# A minibinder against Peptoniphilus phosphoribosylglycinamide formyltransferase

Target sequence: MKSNSKLAVFISGRGSNYLAVKNAIESGKIDAEISIVISNCMAEGLQFADKKLVSNNFDEILSVLKSEEIDYILLLGYLKILPKKIIEAYPNRIINIHPSLIPSFCGKGMHGKRVHQAVLDRGCKVTGVTTHFVNEEADAGPIILQESVKVEEDDTAQSLAERVLKVEHRLIVETVQKVLEETK

Starting binder, 89 residues: DEEEFDFDDELALEDFAYDLWEFFDEILDKHPESHDELVKYLVMFSPETIAKMAKDPEKRAKLREFLEKLAKYLPDFPAKLEKYMKKLQ

Here is the predicted structure of the unmutated complex.
Amino acid sequence: MKSNSKLAVFISGRGSNYLAVKNAIESGKIDAEISIVISNCMAEGLQFADKKLVSNNFDEILSVLKSEEIDYILLLGYLKILPKKIIEAYPNRIINIHPSLIPSFCGKGMHGKRVHQAVLDRGCKVTGVTTHFVNEEADAGPIILQESVKVEEDDTAQSLAERVLKVEHRLIVETVQKVLEETK
Amino acid sequence: DEEEFDFDDELALEDFAYDLWEFFDEILDKHPESHDELVKYLVMFSPETIAKMAKDPEKRAKLREFLEKLAKYLPDFPAKLEKYMKKLQ
């Protein structure tokens, strides 16, 4: 008998944010279950999934999301743009995390170390992490949480990425907690 | 000479891997049902897989060989594909 929210996680890579959410659920910090992990490719993070789907067919993906009775979608390093039909089926129920302070350093092509290198190239002293709901435009939905990260003088894209990633792992858990509490 | 690529530059390698992955993703989006065998192989290439293959000289040669076969199937993208093959030389 179902008693908690069902999450679908979308990834395209290693899935460290997915693992952070999974561990938070297993430790009781999040009252939910991850019903399926979806990817557009054979992403490394799929190794941690109990149920998974590799697909680029959004009709198939939407059908599976409905059959799994998904309440919320988490985009955790998913590199494709969701089509309008999925966004319209899950209004205010799609959450994304991005390793910058939106509206800065976001949009097409801004993923992975590219984001952090762009921050460094511009000479920014502060960067951060943003979680937000997804609407029709990438990185443009209402912000849920933000947290700043200081840029150090000796940072490389790698060292900055690692510091930001620690904040990502914490902030995504806090975001899911906040969203699920507000819907009760 | 102007596109010489340093396979030991991890940032440059990562940029190449994401750029090539985006090209594969575009193919999958535009031709999801065509060339079933091709679709099966393209989904095996995450950005991380591409980067690992490109860094290893033996696997880099295999990746270049795959791209040459891809040109056979998708003549509509020769300039973009040629760019990636040059980087794998």
């Amino acid at each position: 008998m179902k008693s908690n929210s069902k999450l679908a996680v979308f990834i395209s890579g290693r899935g460290s944010n997915y693992l952070a959410v999974k561990n938070a659920i297993e430790s009781g910090k999040i009252d939910a279950e991850i019903s399926i992990v979806i990817s557009n490719c054979m992403a490394e993070g799929l190794q941690f999934a109990d149920k998974k789907l590799v697909s680029n067919n959004f009709d198939e993906i939407l059908s599976v999301l409905k059959s799994e009775e998904i309440d919320y979608i988490l985009l955790l390093g998913y590199l494709k743009i969701l089509p309008k039909k999925i966004i319209e089926a899950y209004p205010n129920r799609i959450i994304n995390i991005h390793p910058s302070l939106i509206p800065s350093f976001c949009g097409k092509g801004m993923h992975g170390k590219r984001v952090h290198q762009a921050v460094l190239d511009r000479g920014c002293k502060v960067t951060g992490v943003t979680t937000h709901f997804v609407n029709e435009e990438a990185d443009a939905g209402p912000i849920i949480l933000q947290e700043s990260v200081k840029v150090e003088e000796d940072d490389t894209a790698q060292s900055l990425a690692e510091r930001v990633l620690k904040v990502e792992h914490r902030l995504i858990v806090e975001t899911v907690q906040k969203v699920l509490e507000e819907t009760k | 000479d102007e596109e010489e690529f340093d396979f030991d530059d991890e940032l440059a390698l990562e940029d190449f891997a994401y750029d090539l992955w985006e090209f594969f993703d575009e193919i999958l989006d535009k031709h999801p049902e065509s060339h079933d065998e091709l679709v099966k192989y393209l989904v095996m290439f995450s950005p991380e897989t591409i980067a690992k293959m490109a860094k290893d000289p033996e696997k880099r040669a295999k990746l270049r060989e795959f791209l040459e076969k891809l040109a056979k199937y998708l003549p509509d993208f020769p300039a973009k594909l040629e760019k990636y093959m040059k980087k794998l030389q």

The site on the enzyme consisted mostly of loops and was rich in positive charge. Binder helix 1 ran past target Lys113, Arg114, Leu79 and Lys80, pairing acidic side chains with basic ones and laying Tyr18 and Trp21 against Leu79. On helix 2, binder Val43 made a backbone hydrogen bond with target Met42. On helix 3, binder Glu48 formed a salt bridge with target Arg14.

All structures and binding effects described here were computed, so however reasonable they look, they remain unmeasured predictions. Each variant was built on and compared with the best design up to that point, called the working design.

## The Lys113 patch and the target's Met42 loop

The first variant, Glu10Asp, increased predicted affinity and became the working design. Neither side chain at this helix 1 position held a steady contact with the target. Nearby, however, binder Glu14 gained a salt bridge with target Lys113, and binder Leu11 packed against target Ala157. The shorter acid may have helped indirectly, by letting this end of the helix settle differently.

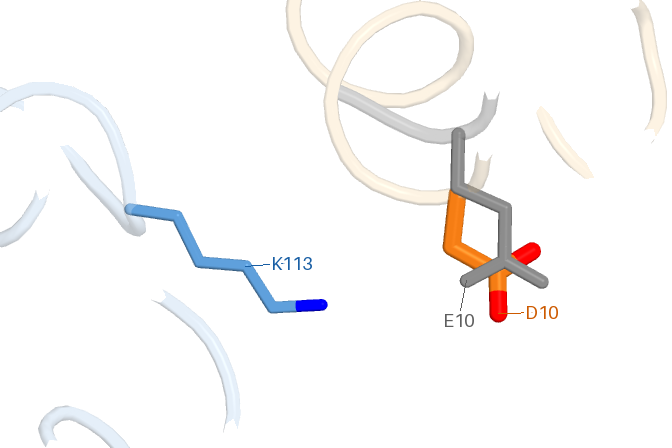
Glu10Asp beside target Lys113, with the old side chain in gray, the new one in orange and the target in blue. In every panel, a dashed line is a polar contact in that particular model; some don't hold up in repeat predictions, and the text doesn't count them.

With Val43Met, predicted affinity was essentially unchanged, so valine stayed. Methionine kept the backbone hydrogen bond to target Met42 and reached out to target Val54 and Ser55. That extra packing brought no clear benefit, perhaps because a long, flexible side chain gives up freedom when it settles onto a surface.

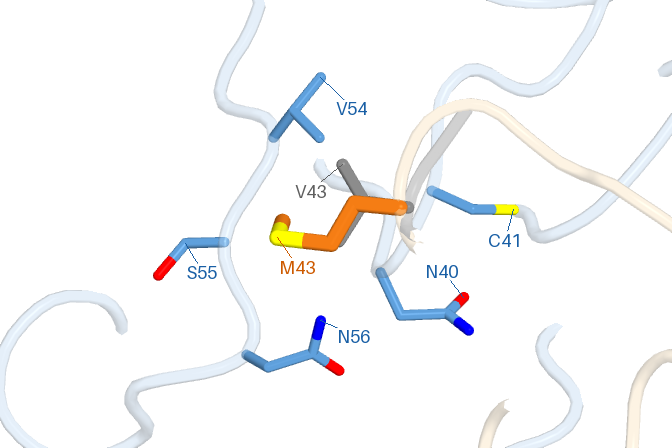
Val43Met with target Asn40, Cys41, Val54, Ser55 and Asn56.

Ala51Lys, on helix 3, raised predicted affinity and was carried forward. The alanine had made no steady contact, and the lysine sat near target Lys113, a like-charge pairing that would normally be unfavorable. Elsewhere, binder Asp10 gained a salt bridge with Lys113, while binder Leu11 lost Ala157. The new bridge may have outweighed the repulsion, but the lysine's own contacts did not explain the gain.

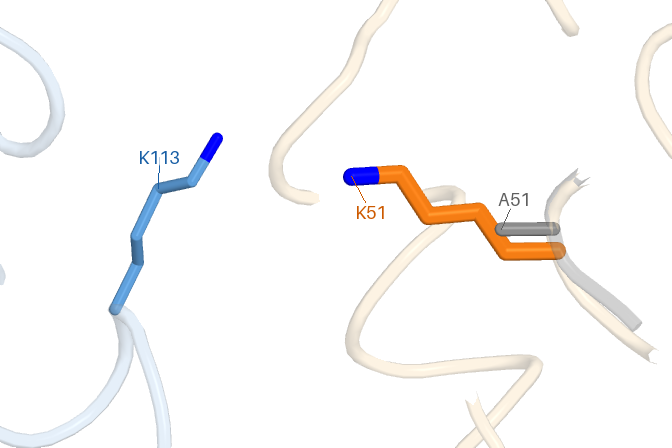
Ala51Lys and target Lys113.

## The binder loop between helices 2 and 3

Predicted affinity fell sharply with Phe45Tyr, which was discarded. The phenylalanine had only grazed target Cys41, and the tyrosine had no steady target contact. Binder Ser46 now packed against Cys41, while binder Asp25 stopped packing against target Lys80. These shifts seem small for such a loss. One possibility is that the added hydroxyl disturbed the binder's own packing around the loop.

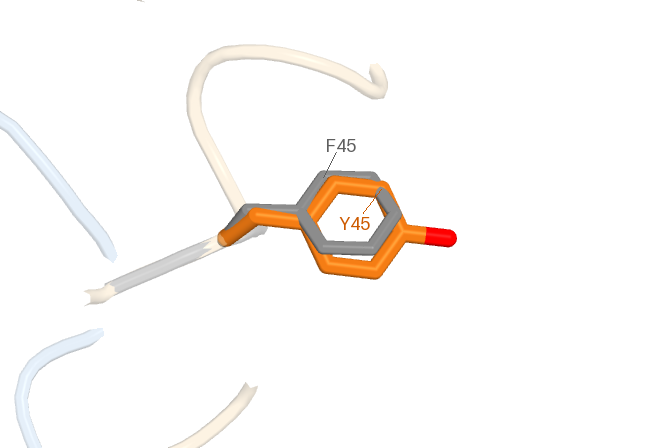
Phe45Tyr, with no target residue near enough to be drawn.

Next door, Ser46Thr also caused a large decrease in predicted affinity. Serine had lightly brushed target Ser12, Cys41, Met42 and Ala43, whereas threonine packed against Cys41. Binder Trp21 traded its contact with target Lys80 for one with Asn40, and binder Glu48 lost its packing on target Arg14. Threonine adds a methyl group close to the backbone, which may have been enough to shift the binder in this confined spot. Serine was retained.

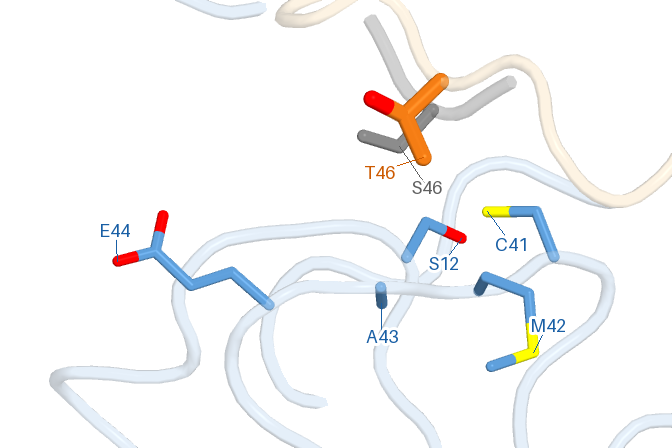
Ser46Thr among target Ser12, Cys41, Met42, Ala43 and Glu44.

## Helix 1, from target Arg114 to Leu79

The double mutation Asp15Gln/Lys51Ala decreased predicted affinity and was not kept. Glutamine still packed against target Arg114 but could not replace the aspartate's salt bridge. Returning position 51 to alanine removed the like-charge pairing with target Lys113, yet the bridge from binder Asp10 to Lys113 disappeared too, as did the packing of binder Pro47 on target Leu79. Either mutation could have contributed, although the Asp10 bridge had now both arrived and departed with Lys51.

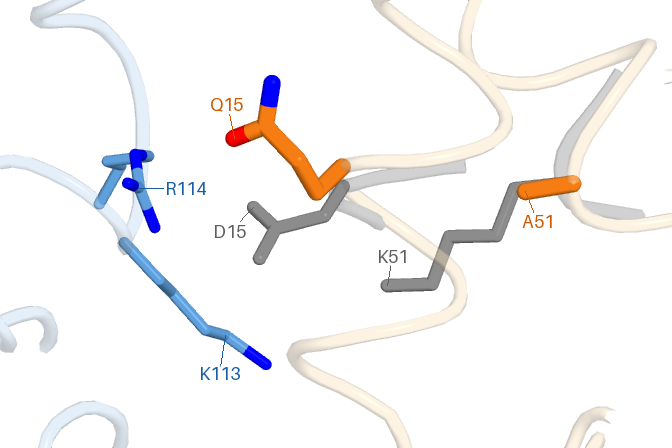
Asp15Gln/Lys51Ala with target Lys113 and Arg114.

Trp21His gave an increase in predicted affinity and became the new working design. Tryptophan had rested on target Leu79 and Lys80, while the smaller histidine rested on Cys41 and Leu79. Binder Glu14 gained packing on target Gly112, and binder His35 and Val39 both reached target Asn56. In exchange, binder Asp25 lost its packing on target Lys80, Asp29 lost its salt bridge to that lysine, and binder Met44 came off target Met42. A compact, more polar ring plausibly suited this partly polar surface and let the binder sit closer to Asn56.

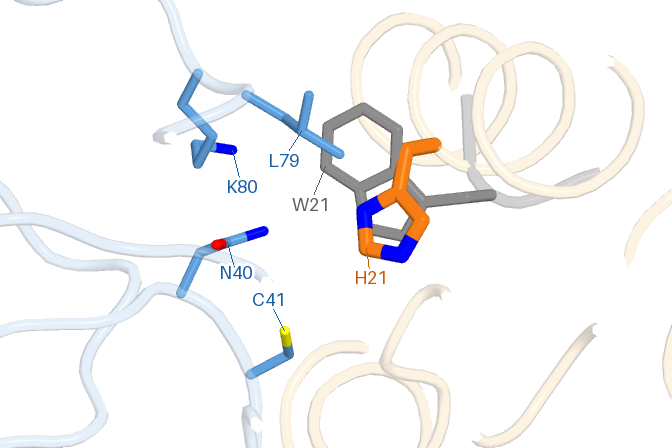
Trp21His with target Asn40, Cys41, Leu79 and Lys80.

Asp15Asn lowered predicted affinity, so the aspartate remained. Asparagine is almost the same size and still packed against target Arg114, but the salt bridge was gone. The binder's own Lys80 now lay near that arginine, and the recent contacts of binder Glu14, His21 and His35 with target Gly112, Cys41 and Asn56, respectively, were lost. This single mutation suggested that the charge at position 15 mattered, in keeping with the earlier glutamine variant.

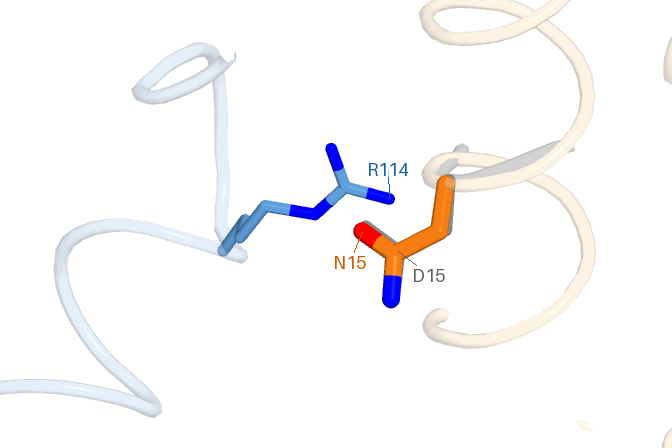
Asp15Asn facing target Arg114.

For Asp10Val/Glu22Gln, predicted affinity dropped steeply, and the pair was rejected. The complex could not be modelled with confidence, leaving no new contacts to interpret. Beforehand, binder Asp10 had bridged to target Lys113, and Glu22 had skimmed target Gly109, His111 and Arg114. Removing two negative charges beside a basic patch is a plausible cause, but the effect could not be assigned to either mutation alone.

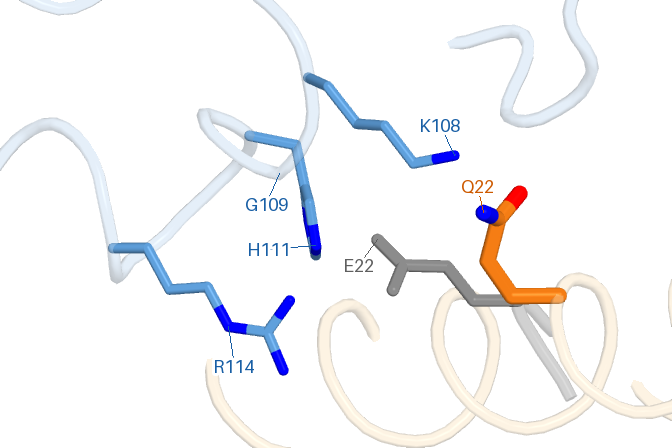
The Glu22Gln mutation with target Lys108, Gly109, His111 and Arg114.

## Contacts with target Arg14, Val54 and Lys113

Glu48Asp left predicted affinity about level, and the working design kept its glutamate. The shorter acid preserved both the packing and the salt bridge with target Arg14, and it remained close to the like-charged target Glu44. Binder Lys80 again approached target Arg114. Position 48 appeared to tolerate either length of acidic side chain.

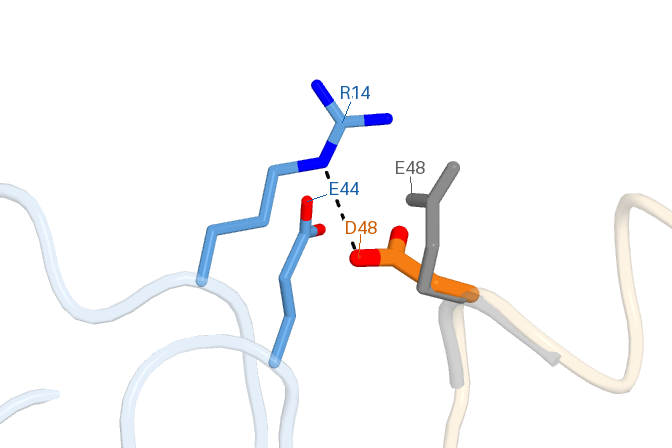
Glu48Asp with target Arg14 and Glu44.

Val43Met was then tried on the updated working design, where it greatly decreased predicted affinity and was again left out. By this stage, valine packed against target Cys41 and Val54. Methionine kept Val54 and the backbone bond to Met42 but lost Cys41, and the distant bridge from binder Asp10 to target Lys113 also broke. The intervening mutations had probably seated valine more snugly, leaving less room for a longer residue. A substitution that was neutral in one background was thus costly in another.

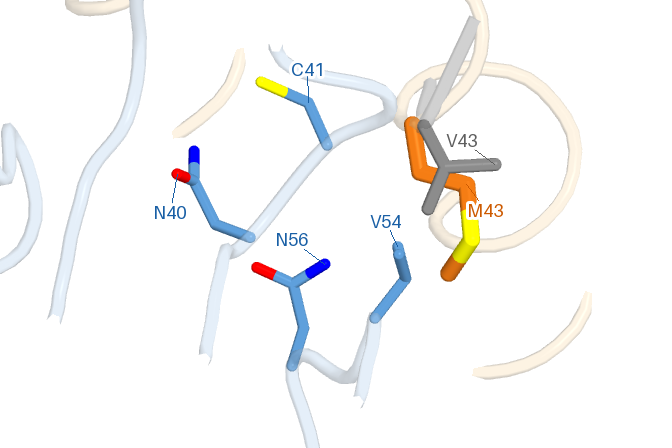
Val43Met in the later design, with target Asn40, Cys41, Val54 and Asn56.

A decrease in predicted affinity followed Glu14Asp/Val39Ile, and neither mutation was retained. Binder Glu14 had packed against target Gly112 and Lys113 and hydrogen-bonded to the Lys113 backbone, whereas aspartate made no steady contact. Isoleucine at position 39 packed on target Asn56 as valine had. The contacts pointed to the shorter reach at position 14, though a cost from the isoleucine could not be excluded.

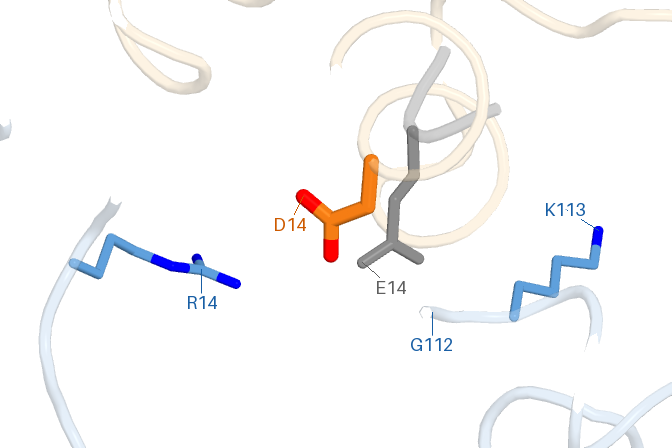
The Glu14Asp mutation with target Arg14, Gly112 and Lys113.

Glu48Met reduced predicted affinity by a wide margin and was dropped. Methionine still packed against target Arg14 but formed no salt bridge. Two like-charge pairings also vanished, one between position 48 and target Glu44 and the other between binder Lys51 and Arg14, yet this did not make up the loss. Since aspartate had been tolerated, negative charge appeared to be the main requirement here.

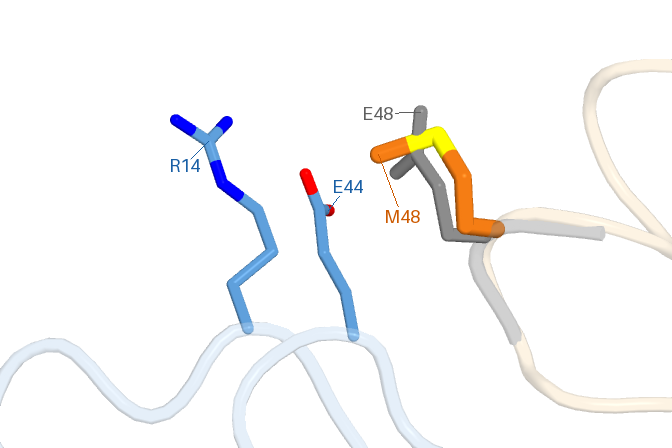
Glu48Met with target Arg14 and Glu44.

Predicted affinity decreased heavily with Glu14Ala, and no reliable binding arrangement emerged, so the glutamate stayed. Alanine has neither the carboxylate that had bonded to the target Lys113 backbone nor the length that had packed along Gly112 and Lys113. Together with the lost contacts of the aspartate variant, this suggested that position 14 needed both reach and a hydrogen-bond acceptor.

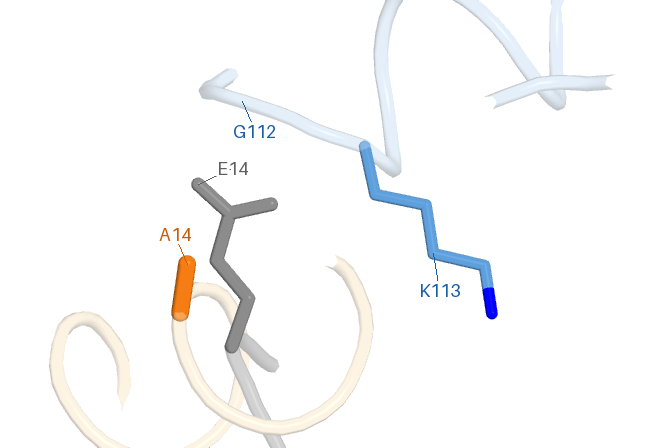
Glu14Ala beside target Gly112 and Lys113.

## The edge at target Asn40, Asn56 and Lys80

Asp25Gln/Pro32Gln increased predicted affinity, and both mutations were kept. Binder Asp25 had formed a salt bridge with target Lys80. Glutamine instead hydrogen-bonded to Lys80 and to both the side chain and backbone of target Asn40, packing against both residues. In the loop after helix 1, Pro32 had made no steady contact, while Gln32 bonded to the backbone of target Asn56.

Binder His21 also gained a hydrogen bond to Asn40, Asp29 recovered its bridge to Lys80, and Met44 returned to target Met42. Some packing was lost: binder Glu14 on Gly112, Asp15 on Arg114 and His21 on Leu79. Glutamine can both donate and accept hydrogen bonds, which probably suited this polar edge, but the two mutations were never tested separately.

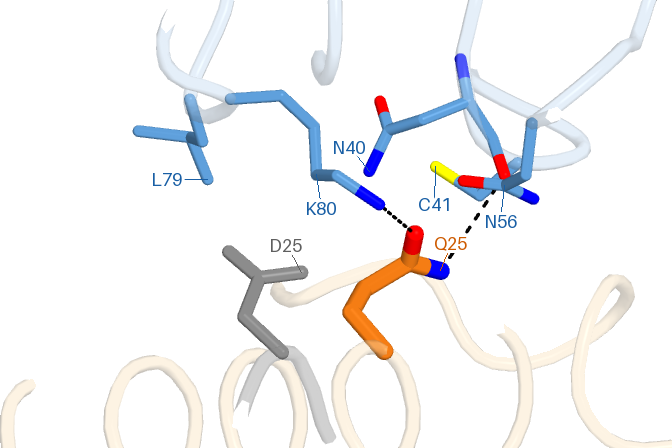
The Asp25Gln mutation with target Asn40, Cys41, Asn56, Leu79 and Lys80.

## What this target wants from a binder

The best design overall carried Glu10Asp/Trp21His/Asp25Gln/Pro32Gln/Ala51Lys. Its predicted affinity was far higher than that of the starting binder, and its interface was modelled with confidence.

Final sequence: DEEEFDFDDDLALEDFAYDLHEFFQEILDKHQESHDELVKYLVMFSPETIKKMAKDPEKRAKLREFLEKLAKYLPDFPAKLEKYMKKLQ

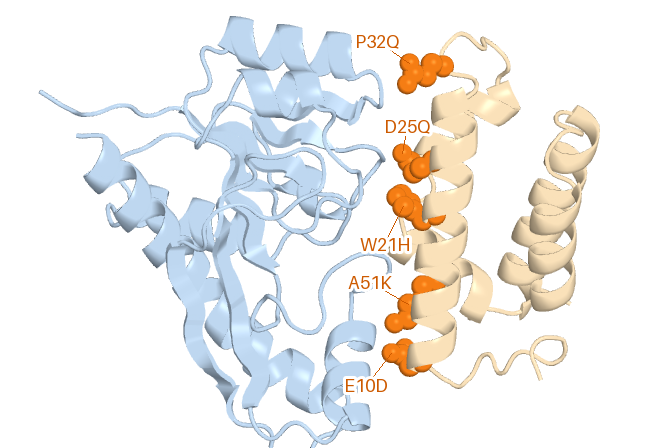
The final complex, with the target in pale blue, the binder in pale orange and the side chains that differ from the start as orange spheres.

The predictions favored acidic binder residues facing the target's basic ones: Asp10 at Lys113, Asp15 at Arg114, Asp29 at Lys80, and either glutamate or aspartate at position 48 against Arg14. They also favored a full-length Glu14 reaching the Lys113 backbone. Lys51 helped despite its charge, apparently indirectly.

Along target Asn40, Cys41 and Asn56, the models preferred polar side chains able to form hydrogen bonds, namely His21 and the Gln25/Gln32 pair. Binder Leu11, Tyr18, Met44 and Pro47 supplied packing in the final model, though they were never varied.

The changes to avoid, according to these predictions, were neutralizing positions 15 or 48, trimming Glu14, and enlarging Val43, Phe45 or Ser46. In that last stretch, even one added hydroxyl or methyl group carried a large predicted cost.